Designing a minibinder against [ribosomal protein bS18]-alanine N-acetyltransferase from the FCB group

Target sequence: MIQIQDVVIGLMTPLHLPQVLEIERASYPDPWTQATFMRELNASKIAVTIVAHQDDTVCGYIISWMILEEVHIGNVAVASEYRRHGIGRMMMEWLLEEGIQRGCTFSTLEVRRSNQAAQLMYQNLGFRAVGCRKTYYSEPVEDAIVMLKSL

Starting binder sequence: MKNYYEPVEEIKNPSDVYLIIAPFAGVLSPEGIEEMQNILRKVVKEKDEEKKKELIEEFKKLSKKFMDELEENDPEGFQQALQKMFNGGKVQ

A model of the two together, with the target as the first chain:
Amino acid sequence: MIQIQDVVIGLMTPLHLPQVLEIERASYPDPWTQATFMRELNASKIAVTIVAHQDDTVCGYIISWMILEEVHIGNVAVASEYRRHGIGRMMMEWLLEEGIQRGCTFSTLEVRRSNQAAQLMYQNLGFRAVGCRKTYYSEPVEDAIVMLKSL
Amino acid sequence: MKNYYEPVEEIKNPSDVYLIIAPFAGVLSPEGIEEMQNILRKVVKEKDEEKKKELIEEFKKLSKKFMDELEENDPEGFQQALQKMFNGGKVQ
């Protein structure tokens, strides 16, 4: 059983990338490449990429951007063996607090219409549905629900 | 090729701003990113629809300038920005 107090959240580094890429390929049909991750790691002004790890094991990661007063949540991924232990929520809470510290006043994300578990998690974090992007996702094609939280 | 990312003609949802800038995050200098953000701050605050359209056109010109410069000087970064414009950041 994973102990949540043993999970550390921090900025992603190149040392994390082999495991991050494994999770990315397992989680998304159109995964980012290592080159894309490396460029985002170097874009520290607005790109905020974080990992949750236990010792040297990456448990999950978030890709986000802080643009103007917005925290935009891009990818949220948790390795399959670490799911349902609150790690996604833990990373989201860390990131939103970082956004508040940087002067952000709201956060947004897109999520598959069919992904009710993720939507419930975001609702429990204070997000609400505010819109829809038709055919936003591919493989399969699916609408996105746009969710927003005031910070 | 599906047209899932066009420059936003108007900001309808709070997250529309992200769709515009995030493709550039890993490929532009901090100064370039700040230049884009300055125009978008004006767009977000502008209440006059005609002035807002002018600011959006100013932003489109800047975006095109940066894409042209990337294509010339950093072809790999250009391809990354294009890919992100079509696929963005996505929560699954």

All structures and outcomes described here are computed predictions, with no binding measurements behind them.

Round 1 makes the binder substitutions V44K and K84M. Val44, in helix 3, only grazes the target's Leu68, while Lys84, in helix 5, forms a salt bridge with the target's Glu40. The pair is predicted to boost binding and becomes the current lead. Lys44 pairs with the target's Glu69, Met84 rests against its Trp32, and binder Gln80 now hydrogen-bonds to Glu40. The design plausibly benefits from gaining a hydrophobic contact while relocating a salt bridge.

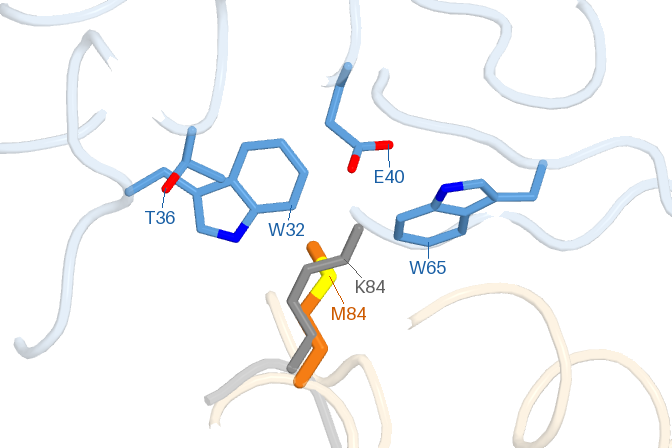
K84M near target Trp32, Thr36, Glu40 and Trp65, with the old side chain gray, the new one orange and target residues blue. Here and below, any dashes link polar atoms that lie close in one sampled model; only those that persist from model to model count as bonds in the text.

Round 2 tries Q37F and Q80W. Gln37 touches the target's Ile67 and Leu68, hydrogen-bonding to the latter's backbone, and Gln80 lies against Thr36 and Arg39 while bonding to Glu40. The predicted effect is strongly negative. No reliable bound arrangement emerges, so lost hydrogen bonds and aromatic bulk are only possible causes.

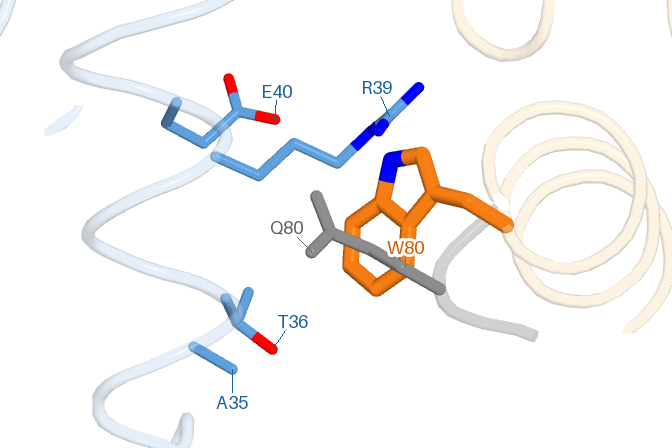
Q80W beside target Thr36, Arg39 and Glu40.

Round 3 combines S15D, A25T and V91I. On the target, Ser15 skims Glu70, Thr108 and Arg133, Ala25 meets Ser44 and Ile46, and Val91 contacts Gly74 and Asn75. These substitutions are predicted to diminish binding. Asp15 finds no stable partner, Thr25 hydrogen-bonds to Glu40 and Trp65, and Ile91 settles among Val76, Leu109, Val111 and Tyr122. The binder shifts and loosens its hold on Ile67 and Leu68, which may outweigh those gains.

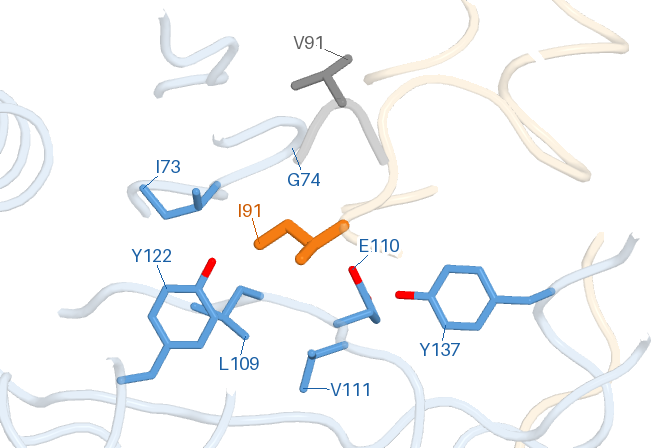
V91I near target Gly74, Leu109, Val111 and Tyr122, with the old binder superimposed on the new pose.

Round 4 introduces I21Y and Q80M, replacing helix 2's contact with the target's Ile67 and the glutamine bonded to its Glu40. Predicted binding diminishes sharply. The variant cannot be placed with confidence; tyrosine may be too large for its site, and methionine cannot reproduce the amide's hydrogen bond.

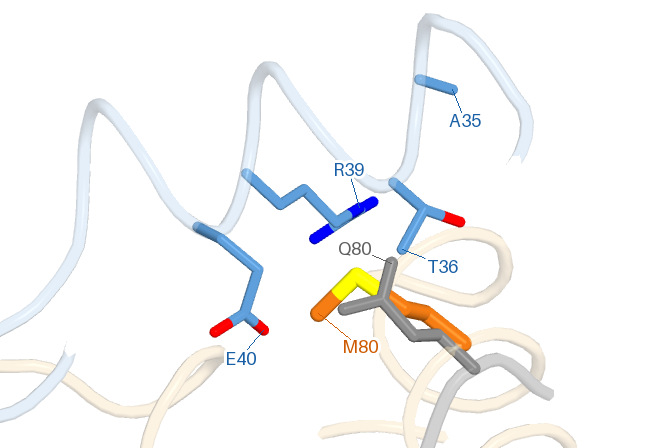
Q80M near target Thr36, Arg39 and Glu40, with the variant superimposed on the earlier design's pose.

In round 5 the substitutions are P14R and D74S. Pro14 sits against the target's Phe106, and Asp74, in a loop, pairs with its Arg39. The predicted effect is negative. Arg14 still reaches Phe106, but Ser74 has no lasting contact, making the missing salt bridge the likelier cause.

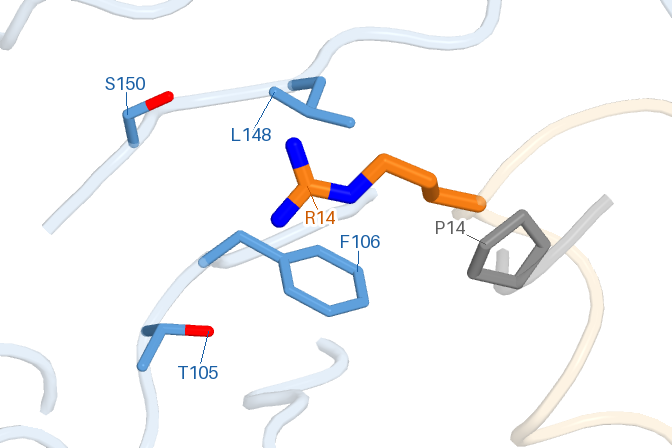
P14R beside target Phe106 and Leu148.

Round 6 brings L19W, G26Y and M84I. Leu19 brushes the target's Arg133 and Tyr136, the backbone of Gly26 bonds to Glu40, and Met84 covers Trp32. Together they are predicted to diminish binding greatly. Without a dependable model of the complex the cause is uncertain, though tyrosine could crowd a loop that approaches the target closely.

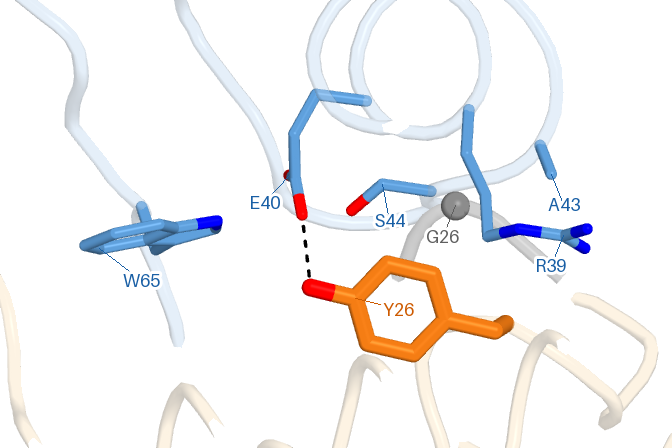
G26Y near target Arg39, Glu40, Ser44 and Trp65.

Round 7 tests D74N, K90Y and Q92N. Asp74 pairs with the target's Arg39, while in the binder's tail Lys90 lies along Tyr136 and Tyr137 and Gln92 touches Tyr28. The set is predicted to diminish binding. Tyr90 moves to Trp32, Asn92 bonds to Tyr122 and the Glu110 backbone, and Asn74 disengages. Binder Glu76 takes up Arg39, but apparently neither this nor the rearranged tail compensates.

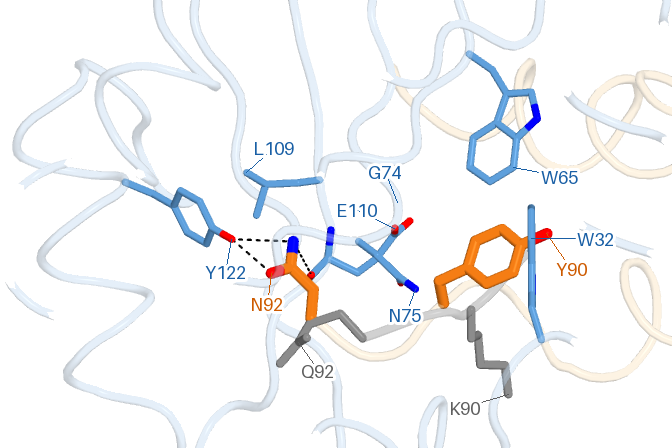
Q92N and K90Y among target Trp32, Glu110 and Tyr122.

Round 8 makes K90A and V91H, where the old residues touch the target's Tyr136 and Tyr137, and Gly74 and Asn75, respectively. Predicted binding is essentially unchanged, and the current lead stays. Ala90 sits on Gly74, while His91 contacts Tyr28, Asp30 and Asn75. The tail seems able to trade one set of partners for another.

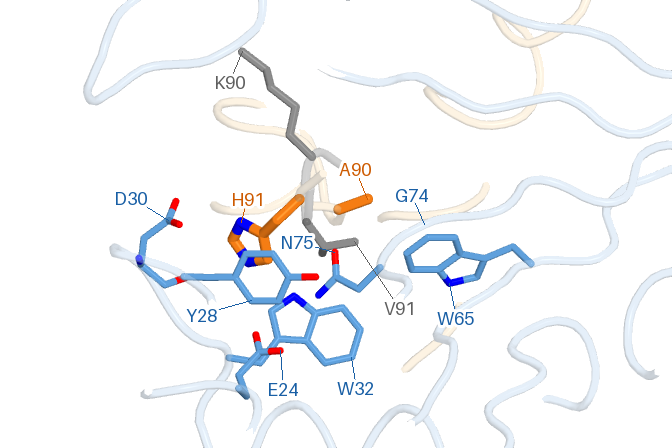
V91H and K90A near target Tyr28, Asp30, Gly74 and Asn75.

Round 9 applies E76N, Q80L and Q92G. Glu76 lightly contacts the target's Arg39, Gln80 spans Thr36, Arg39 and Glu40, and Gln92 rests on Tyr28. Here the predicted effect is negative. Asn76 remains marginal, and Gly92 bonds through its backbone to Asn115. Leu80 keeps the packing but loses the Glu40 hydrogen bond, suggesting that shape alone may not suffice there.

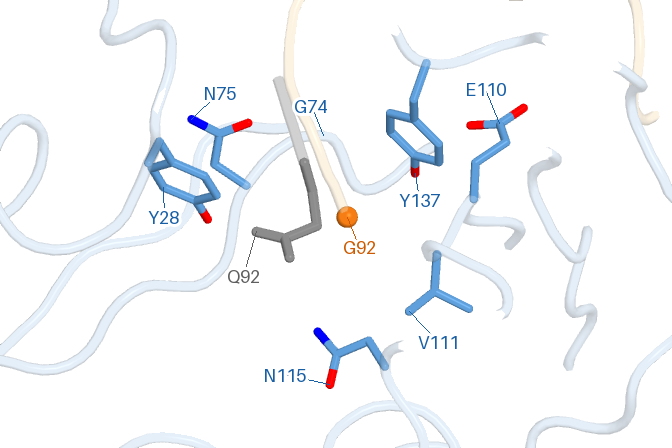
Q92G near target Tyr28, Val111 and Asn115.

Round 10 combines P14A, P23E and Q83H. Pro14 touches the target's Phe106, whereas Pro23 and Gln83 have no consistent partners. The trio is predicted to boost binding greatly and is carried forward as the current lead. His83 hydrogen-bonds to the target's Asp30, and Glu23 just reaches Tyr136. Ala14 leaves Phe106, but binder Tyr18 takes it over and Leu19 settles against Arg133. Removing prolines may let helix 2 seat better, although no substitution can be credited alone.

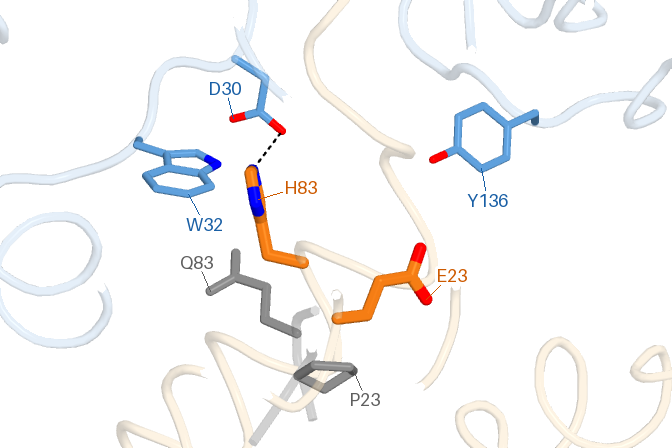
Q83H and P23E with target Asp30, Trp32 and Tyr136.

Round 11 tries S15L, A25V and I33Q. Ser15 hydrogen-bonds to the target's Arg133, Ala25 nestles against Ile46 and Trp65, and Ile33 also meets Ile46. The predicted effect is heavily negative. No trustworthy complex results, but the set removes a hydrogen-bonding group, enlarges a small contact residue and makes a hydrophobic one polar, any of which could hurt.

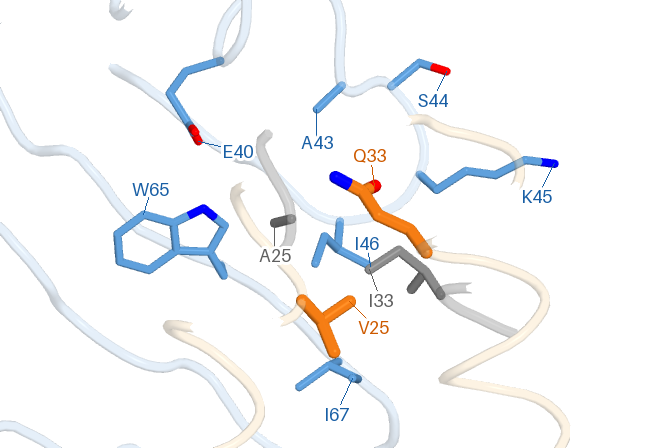
A25V and I33Q around target Ile46 and Trp65.

Round 12 pairs V27W with Q92E. Val27 grazes the target's Arg39; Gln92 now contacts Tyr28 and Tyr137 and bonds to Arg112 and Asn115. Predicted binding is greatly diminished. Trp27 lies on Thr36 and Arg39, Glu92 relocates to Met121, and the binder shifts, losing Glu76's salt bridge and Gln37's hydrogen bond. The added bulk or charge may displace more than it contributes.

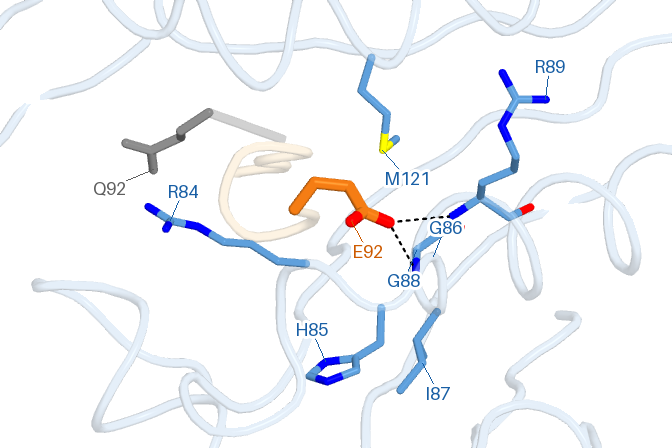
Q92E near target Arg89 and Met121, with the old binder superimposed on the new pose.

Round 13 makes A22H, E23Q and K90Y. Ala22 sits against the target's Trp65, Glu23 skims Tyr136, and Lys90 here lies among Tyr28, Trp32 and Asn75 while bonding to the Asp30 backbone. A large negative effect is predicted. His22 touches Trp65 and His72, Gln23 loses contact, and Tyr90 meets Trp32 and Trp65, while Gln37's hydrogen bond disappears. Crowding around Trp65 is conceivable, but the contacts do not explain so large a drop.

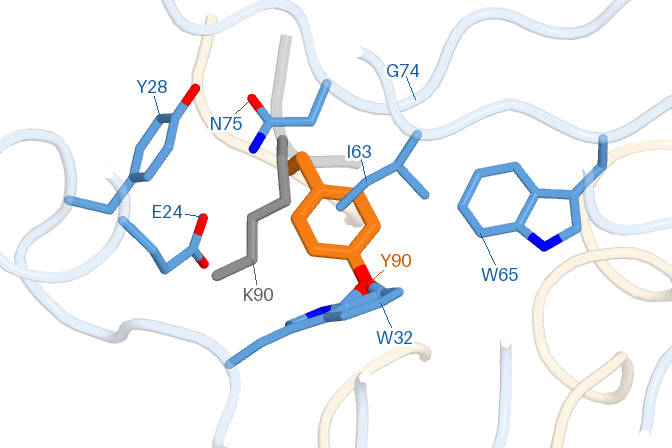
K90Y among target Trp32, Trp65, Gly74 and Asn75.

Round 14 introduces Q37L and A81L. Gln37 touches the target's Leu68 and bonds to its backbone, while Ala81 makes no regular target contact. This pair is predicted to boost binding and becomes the current lead. Leu37 keeps the Leu68 contact, and binder Ile33 and Glu34 engage the target's Lys45, the latter through a salt bridge. Leucine probably suits its hydrophobic neighbor well enough to make the hydrogen bond dispensable. Leu81 stays off the interface but might stabilize helix 5.

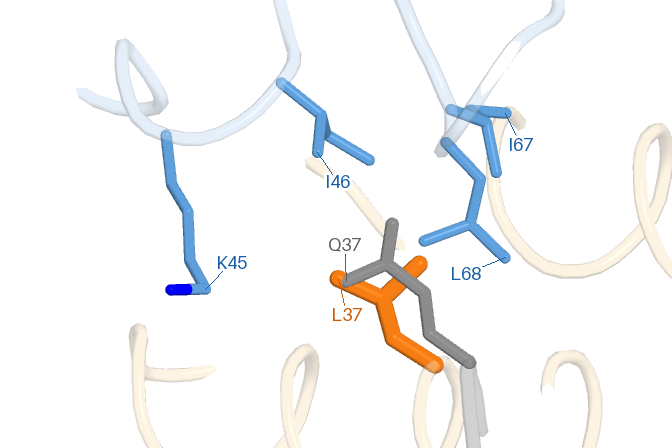
Q37L beside target Lys45, Ile67 and Leu68.

Round 15 tests D16E, D74L and H83Q. Asp16 and Asp74 form salt bridges with the target's Arg133 and Arg39, respectively, and His83 now lightly touches Asp30, Pro31 and Trp32. The substitutions are predicted to diminish binding severely. The binder's placement becomes unreliable, perhaps because one salt bridge is removed while the other's geometry is altered.

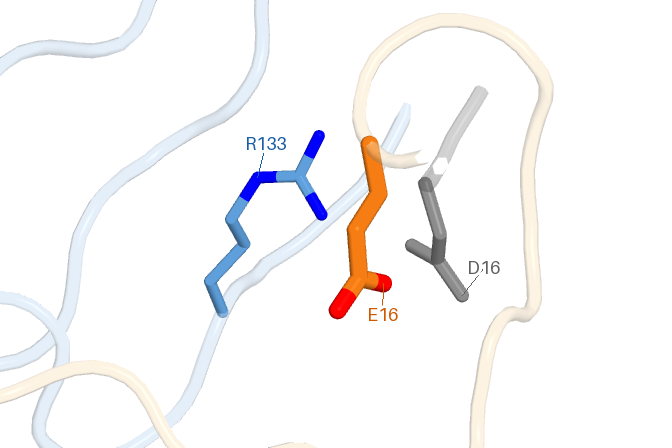
D16E beside target Arg133.

The best design overall comes from round 14 and carries P14A, P23E, Q37L, V44K, A81L, Q83H and K84M. It is predicted to bind far better than the start, with a confidently modelled interface.

Final binder sequence: MKNYYEPVEEIKNASDVYLIIAEFAGVLSPEGIEEMLNILRKVKKEKDEEKKKELIEEFKKLSKKFMDELEENDPEGFQQLLHMMFNGGKVQ

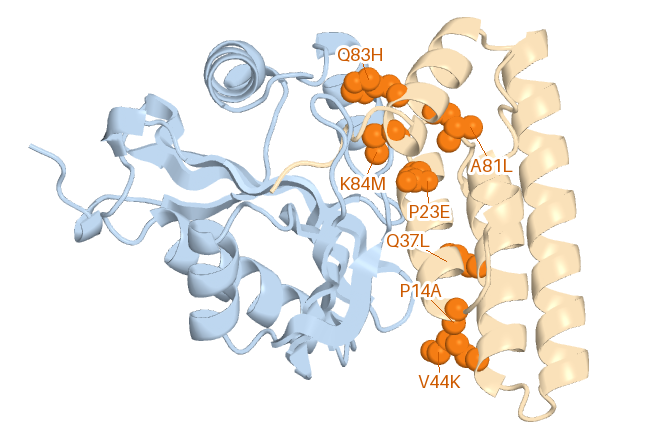
The final complex, with the target pale blue, the binder pale orange and side chains that differ from the start shown as orange spheres.

For this target, the predictions favor a hydrophobic center with matched charges around it. Binder Tyr18 and Ile21 cover the target's Ile67, Ile33 meets Ile46, Leu37 and Leu40 meet Leu68, and Met84 spans Trp32 and Trp65. Small residues seem to suit binder positions 22, 25 and 26, facing Trp65, Ile46 and Glu40. Acidic side chains are favored at 16, 34 and 74, opposite the target's Arg133, Lys45 and Arg39, and lysine at 44, opposite Glu69. Ser15 and Gln80 supply hydrogen bonds to Arg133 and Glu40. The tail can rearrange, but additional contacts there bring no predicted gain in these combinations.

The predictions argue against crowding the interface with large aromatics, replacing Gln80 with a hydrophobic residue or neutralizing Asp74, and favor a helix 2 without Pro14 and Pro23. Since every round combines substitutions, each of these preferences remains an inference.